User: The target is a STAS/SEC14 domain-containing protein: MIHLIDTADNVVAFRALAEVTKDDFQAVVVPSIDKLVKRINEINFLLVLDTDIGNFTSGAWLQDILVGLKHLGKWNRAAIVSDSDEIISFTNGFSYVVPGEFRGFKKLDFNKALNWAEGNI

The starting minibinder is: QKLNLSEETLEKIAEKAFEKAKKDAKKLKKEAKKLGKDEKTISDITFIVIRGGYAEAAVEVRELN

Predicted complex (target, then binder):
């Protein structure tokens, strides 16, 4: 499941826990991103991974790719919050291969992740 | 910047990238299990391979646009 995190008006922030499905993306993530793009024409994004990445269904992964492509060129800052060193390291390198800035943060650094996604640091 | 591709075309590109990434991840997970890698490492393979698939799809979208 995916829950919204209440945050600054220029960021869409989410928490992923337990099983993450296609419906979670379509009901929560996609509408939030679409509204942000319509309002400010750029995406600042934060996702907290409070679940194992293996709990994302095939439909969730497809929706992840699709929302990324749908707004290609509008991704400004995307923060992934996880205690996995592999996910953090890969996320930090992702900026070199797609448009936008992508950074991984440990869960204890959640406030730093949020401030970065907002453009404050 | 507005994309010049229909939603149907984007869905097809995403599906192609995902199916390739899923196949690649399955192969890598089998090899990881044979090497005795732990379950966390095996799960993280999916994330890495899917993100690689997205990067390839992003290049395709830019080239078509």
């Amino acid at each position: 499941m995916i829950h919204l995190i209440d945050t600054a008006d220029n960021v869409v922030a989410f928490r992923a826990l337990a099983e993450v499905t296609k419906d979670d993306f379509q009901a929560v993530v996609v509408p939030s991103i679409d509204k942000l793009v319509k309002r400010i024409n750029e995406i600042n994004f934060l996702l907290v991974l409070d679940t194992d990445i293996g709990n994302f269904t095939s439909g969730a992964w497809l929706q992840d790719i699709l929302v990324g492509l749908k707004h290609l060129g509008k991704w400004n800052r995307a923060a992934i919050v996880s205690d996995s060193d592999e996910i953090i390291s890969f996320t930090n390198g992702f900026s070199y291969v797609v448009p936008g800035e992508f950074r991984g943060f440990k869960k204890l650094d959640f406030n730093k992740a949020l401030n970065w996604a907002e453009g404050n640091i | 910047q507005k994309l010049n591709l229909s939603e149907e075309t984007l869905e097809k590109i995403a599906e192609k990238a995902f199916e390739k990434a899923k196949k690649d991840a399955k192969k890598l997970k089998k090899e990881a299990k044979k090497l005795g890698k732990d379950e966390k490492t095996i799960s993280d393979i999916t994330f890495i391979v899917i993100r690689g698939g997205y990067a390839e799809a992003a290049v395709e979208v830019r080239e078509l646009n």

Expert: All structures and outcomes here are computed predictions, untested by experiment.

User: What do the binder mutations E11→D in helix 1 and Y54→M in helix 2 do together?

Expert: The pair comes out behind the starting design in the prediction. Binder Y54 lies against target I65, G68, L69, F94 and V98 and hydrogen-bonds to the G68 backbone. Methionine, lacking the ring and hydroxyl, keeps only I65 and F94. The shorter binder D11 also nearly loses target L66, so either mutation could be responsible.

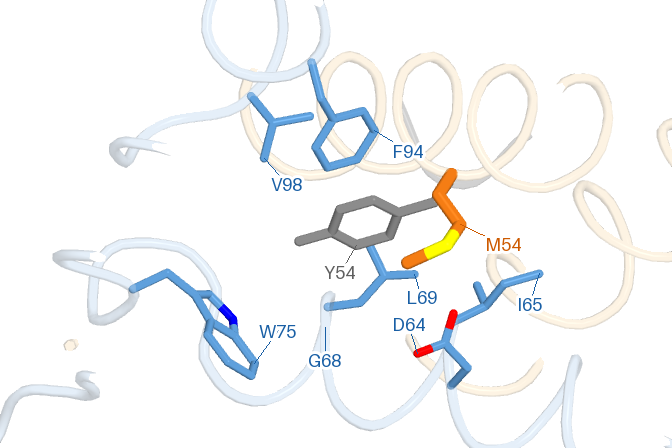
Y54→M near target I65, G68, L69 and F94, with the old side chain gray, the new one orange and target residues blue. Here and below, any dashes link polar atoms that lie close in one sampled model; only those that persist from model to model count as bonds in the text.

User: What about F47→I in helix 2?

Expert: It is predicted to be deleterious. Isoleucine keeps target I53, W61 and I87 but loses F90, suggesting that the aromatic ring's reach matters.

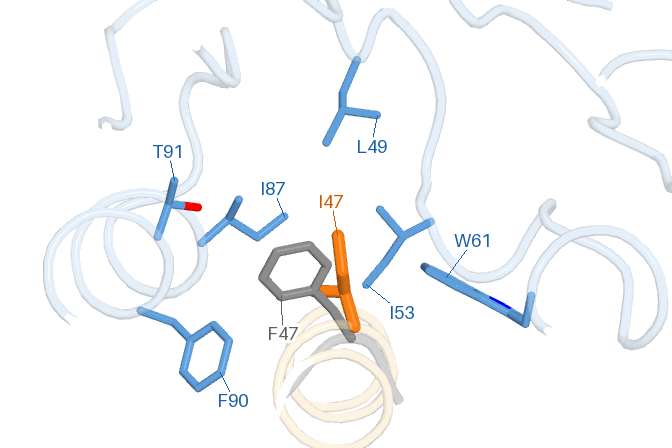
F47→I among target I53, W61, I87 and F90.

User: And E11→F?

Expert: The prediction is neutral, so E11 stays. Phenylalanine trades target L66 for L62, which binder E15 stops touching, apparently just rearranging the packing.

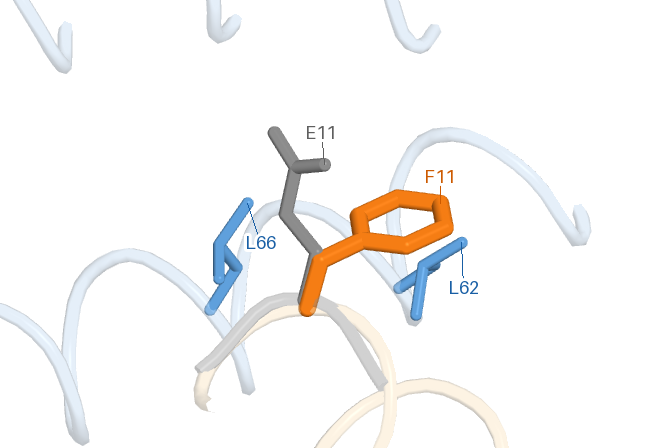
E11→F beside target L62 and L66.

User: How does a round with I48→W and R51→M, both in helix 2, go?

Expert: It is computed to be unfavorable. Binder W48 keeps target F90 and adds E86. Binder M51 keeps target F90 and F94 but loses arginine's salt bridge to D64, a plausible cost that this round cannot isolate.

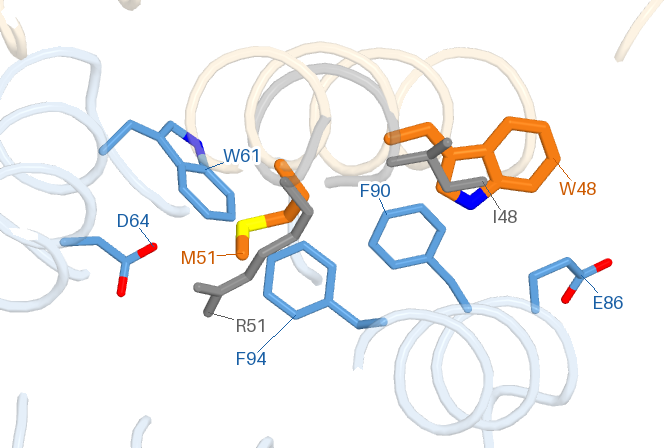
I48→W and R51→M with target D64, E86, F90 and F94.

User: What does T46→I do in that helix?

Expert: It comes out behind in the prediction. Threonine rests on target W61, whereas isoleucine, though more hydrophobic, finds no stable contact. Binder I50 also loses target I65.

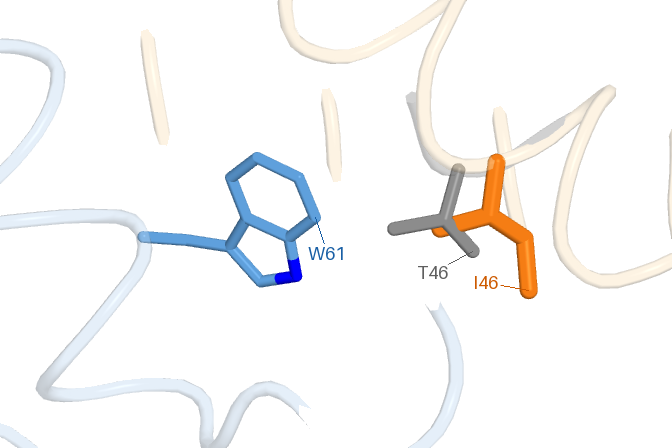
T46→I and target W61.

User: What about F18→L with E19→K in helix 1?

Expert: The pair is predicted to be beneficial and gives a new running best. Leucine keeps target W61, L62 and I65 but leaves S58, which now hydrogen-bonds to binder K22. Binder S43 gains a hydrogen bond to the target G54 backbone, while binder K40 loses one to target S84. Neither residue at binder position 19 makes a lasting contact, and this round cannot divide the credit.

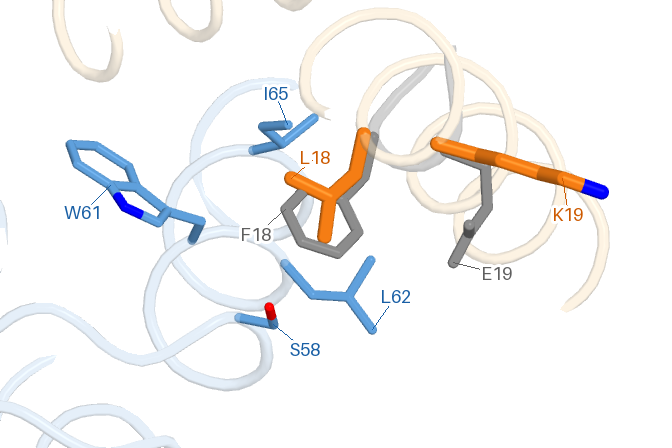
F18→L and E19→K with target S58, W61, L62 and I65.

User: And A58→V, late in helix 2?

Expert: It falls far behind the running best in the prediction. Alanine sits against target L72, but the valine variant cannot be placed reliably on the target. Its branched side chain may crowd a tight spot.

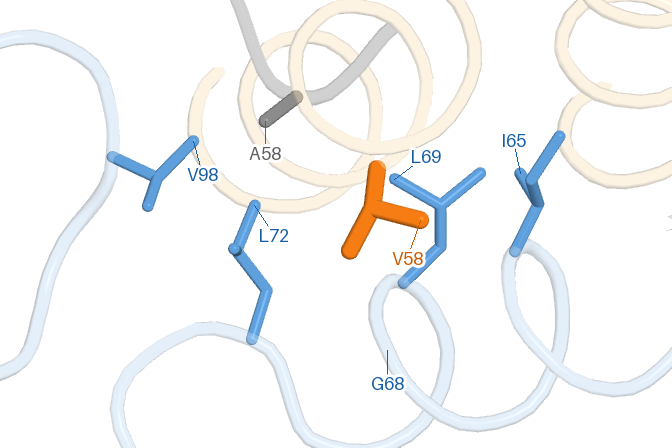
A58→V overlaid on the earlier design's pose, near target L69, L72 and V98.

User: How does T41→S in helix 2 fare?

Expert: It is computed to be favorable and joins the running best. Threonine has no consistent contact and serine only grazes target E86, so the contacts do not explain the gain.

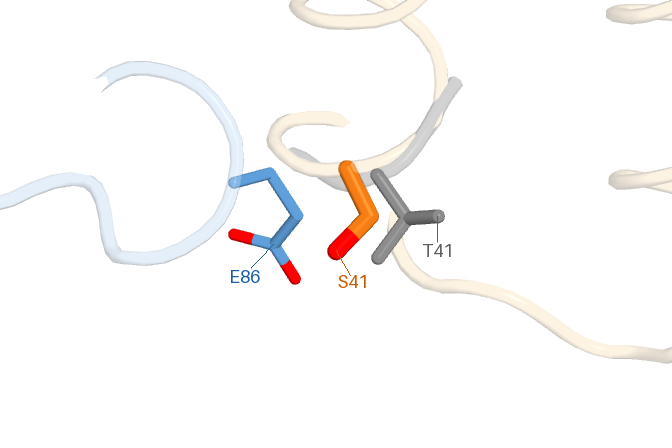
T41→S near target E86.

User: What happens on reverting with L18→F?

Expert: The reversal is predicted to be deleterious. Phenylalanine regains target S58 alongside W61, L62 and I65, but the smaller leucine seems to fit this patch better. Binder K19 is unchanged, so leucine itself earns credit and stays.

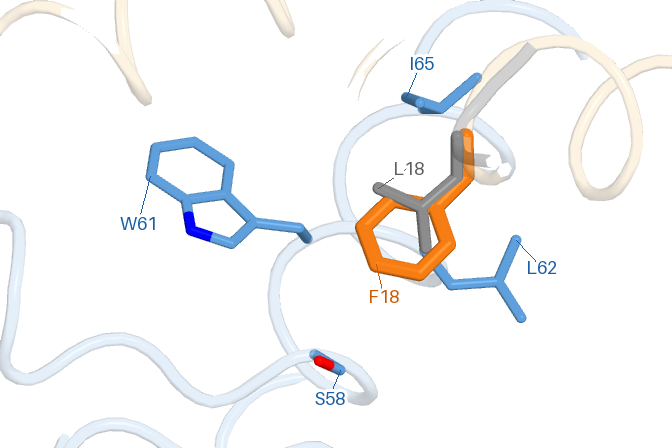
L18→F with target S58, W61, L62 and I65.

User: What about A57→W in helix 2?

Expert: It is computed to be strongly unfavorable. Alanine nestles against target L69, while tryptophan hardly touches it, probably because the large ring cannot fit the same space.

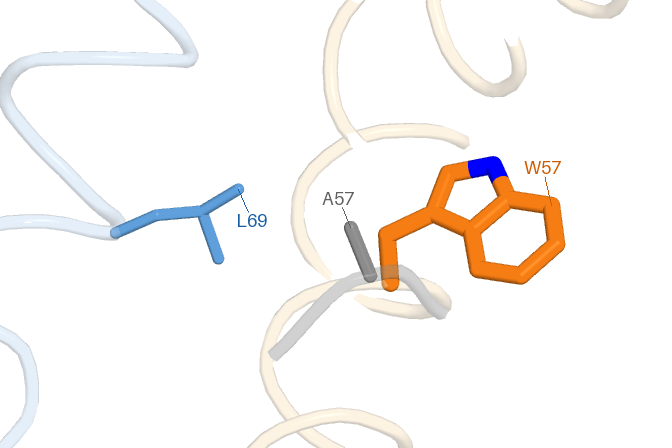
A57→W beside target L69.

User: And A58→M?

Expert: It comes out far behind in the prediction. Methionine keeps target L72 and adds V98 and P99, but its bulk may keep the helix from seating closely.

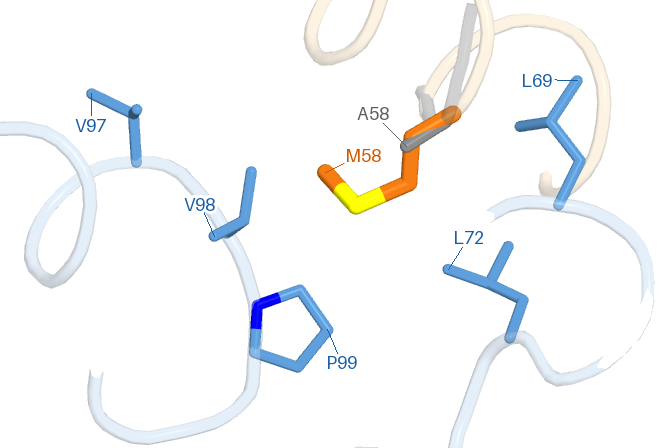
A58→M with target L72, V98 and P99.

User: What does L10→V in helix 1 do?

Expert: It is predicted to be neutral and is not kept. Leucine brushes target L66, L69 and K70, whereas valine settles on L69, seemingly an even trade.

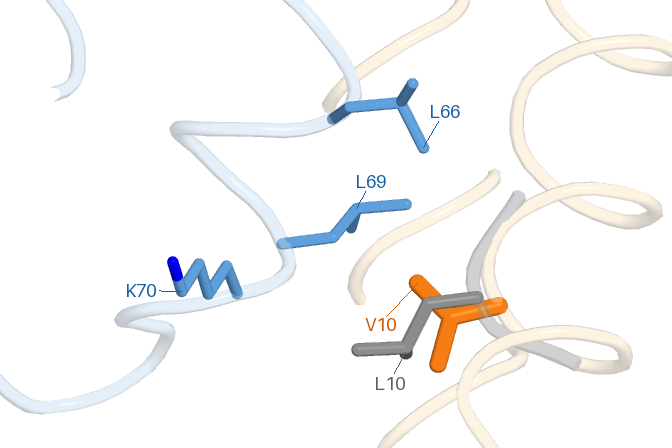
L10→V near target L66, L69 and K70.

User: How about A58→I?

Expert: The prediction is strongly deleterious. Isoleucine reaches target V98 and P99 as well as L72, but binder Y54 loses target V98, and binder F47 shifts from target W61 to F90. Together with valine and methionine, this suggests that the site only has room for a small side chain.

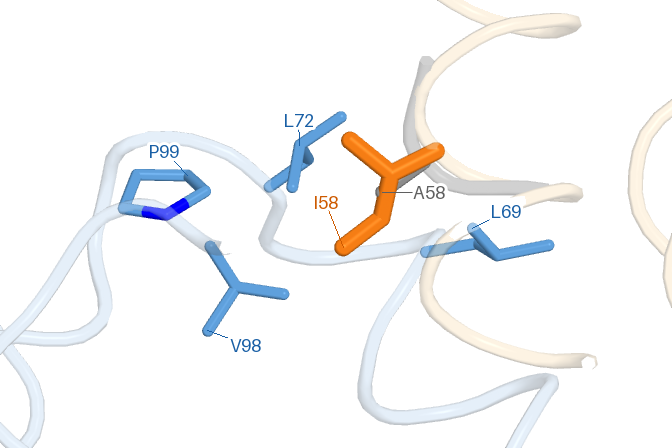
A58→I with target L69, L72, V98 and P99.

User: What does R51→H do?

Expert: It comes out ahead in the prediction and enters the running best. Histidine replaces the salt bridge to target D64 with a hydrogen bond and still lies against F90 and F94. A compact polar ring may suit this mix of acidic and aromatic neighbors. Meanwhile, binder F47 gains target F90, and binder L18 and F47 lose target W61.

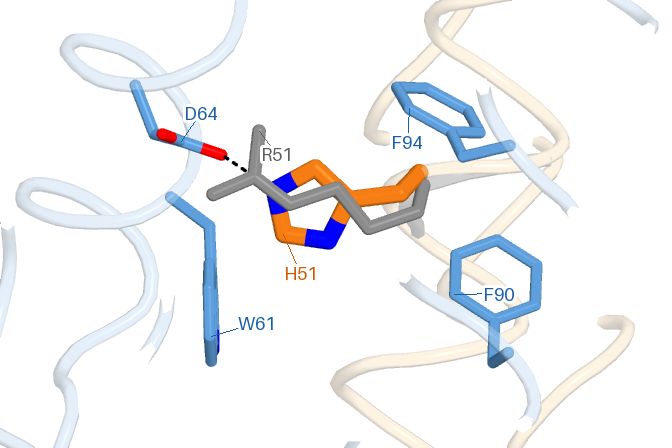
R51→H among target W61, D64, F90 and F94.

User: And K40→E with S43→N, early in helix 2?

Expert: The pair is computed to be level with the running best and is not kept. Binder position 40 goes from grazing target D52 and S84 to grazing only D52. Binder N43 preserves serine's hydrogen bond to target D52 and adds packing against D52, I53 and G54.

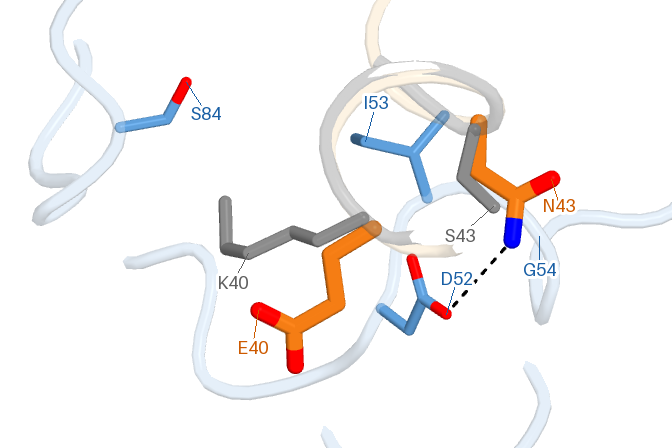
K40→E and S43→N with target D52, I53, G54 and S84.

User: What if S43→N comes with the loop mutation L3→Y?

Expert: That round is predicted to be neutral, so neither is carried forward. Tyrosine exchanges light contacts with target L69, K70 and L72 for firmer contact with L72, and asparagine again adds packing around target D52.

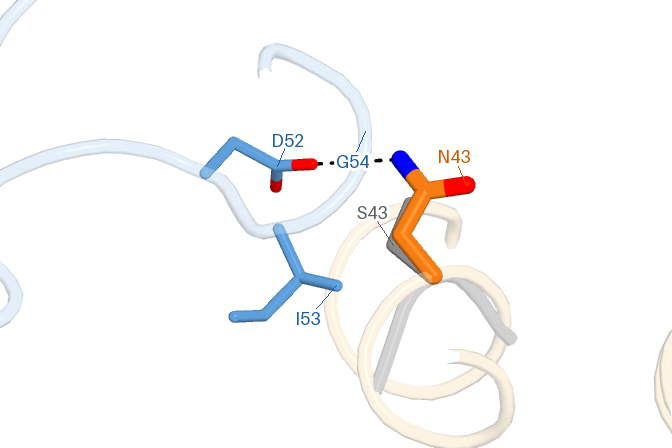
S43→N beside target D52, I53 and G54.

User: How does H51→M fare?

Expert: It is computed to be unfavorable. Methionine holds target F90 and F94 but loses the hydrogen bond to D64. Packing shifts elsewhere too, with binder L18 and F47 regaining target W61, but the result suggests that target D64 needs a polar partner.

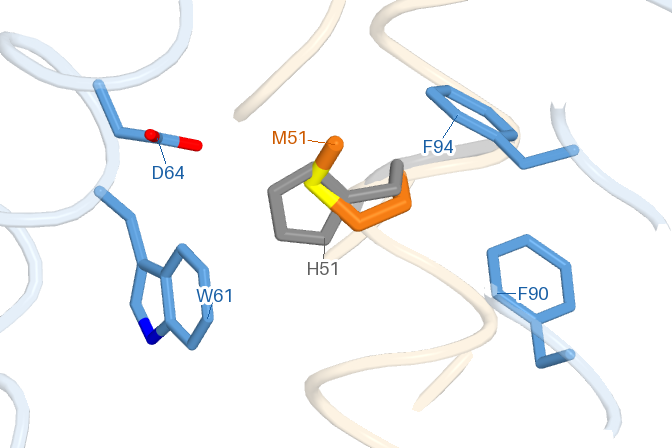
H51→M among target W61, D64, F90 and F94.

User: And S43→N alone?

Expert: The prediction shows no real change, so serine stays. Both side chains hydrogen-bond to target D52, and asparagine's extra packing on D52, I53 and G54 appears to add little.

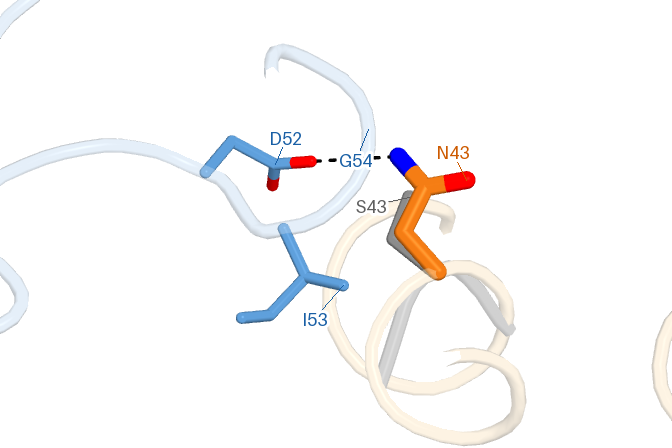
S43→N with target D52, I53 and G54.

User: What about E15→K in helix 1?

Expert: It is predicted to be neutral and is not adopted. Both residues lean on target L62, presumably through their hydrocarbon stems, so charge seems to matter little here.

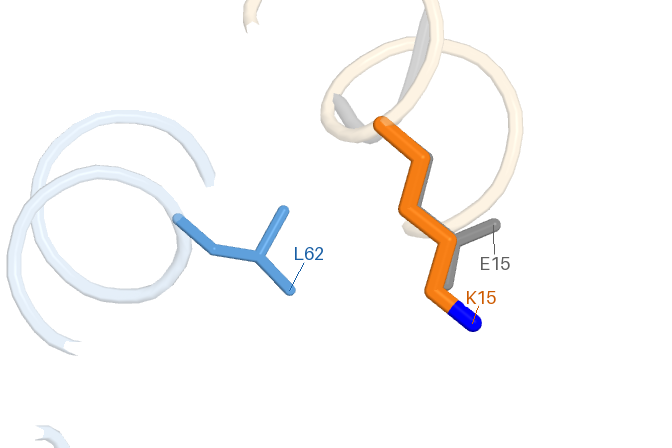
E15→K beside target L62.

User: Which design is best overall, and what does this target want from a binder?

Expert: The best design carries F18→L, E19→K, T41→S and R51→H. It comes out far ahead of the start in the prediction, with a confidently modelled interface.

Its sequence is: QKLNLSEETLEKIAEKALKKAKKDAKKLKKEAKKLGKDEKSISDITFIVIHGGYAEAAVEVRELN

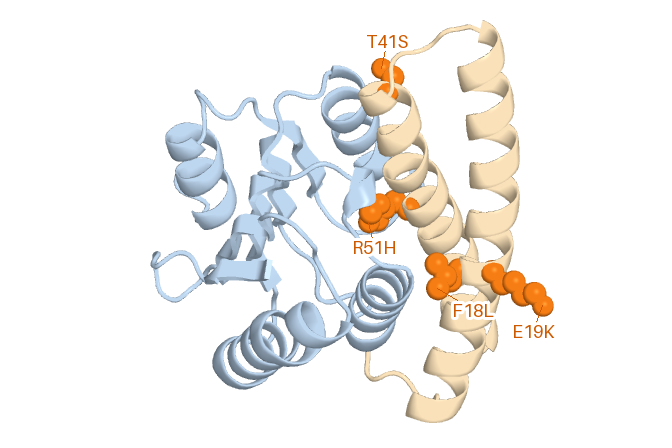
The final complex, with the target pale blue, the binder pale orange and the side chains that differ from the start as orange spheres.

The predictions favor a binder whose helix 2 lies closely along the target's largely hydrophobic surface. They favor aromatic residues at binder position 47, against target I53, I80, I87 and F90, and probably at 54, where tyrosine combines broad packing with a hydrogen bond to the target G68 backbone. Binder position 51 does best with histidine, which pairs with target D64 while touching F90 and F94. Elsewhere on the binder, leucine is preferred at 18, against target L62 and I65, threonine at 46, against target W61, and serine at 41, for unclear reasons. Binder positions 10, 15 and 43 tolerate the replacements tried.

The predictions disfavor losing the polar partner for target D64 and, above all, enlarging binder A57 or A58, which face target L69 and L72. Larger side chains fare much worse there, even when they add contacts.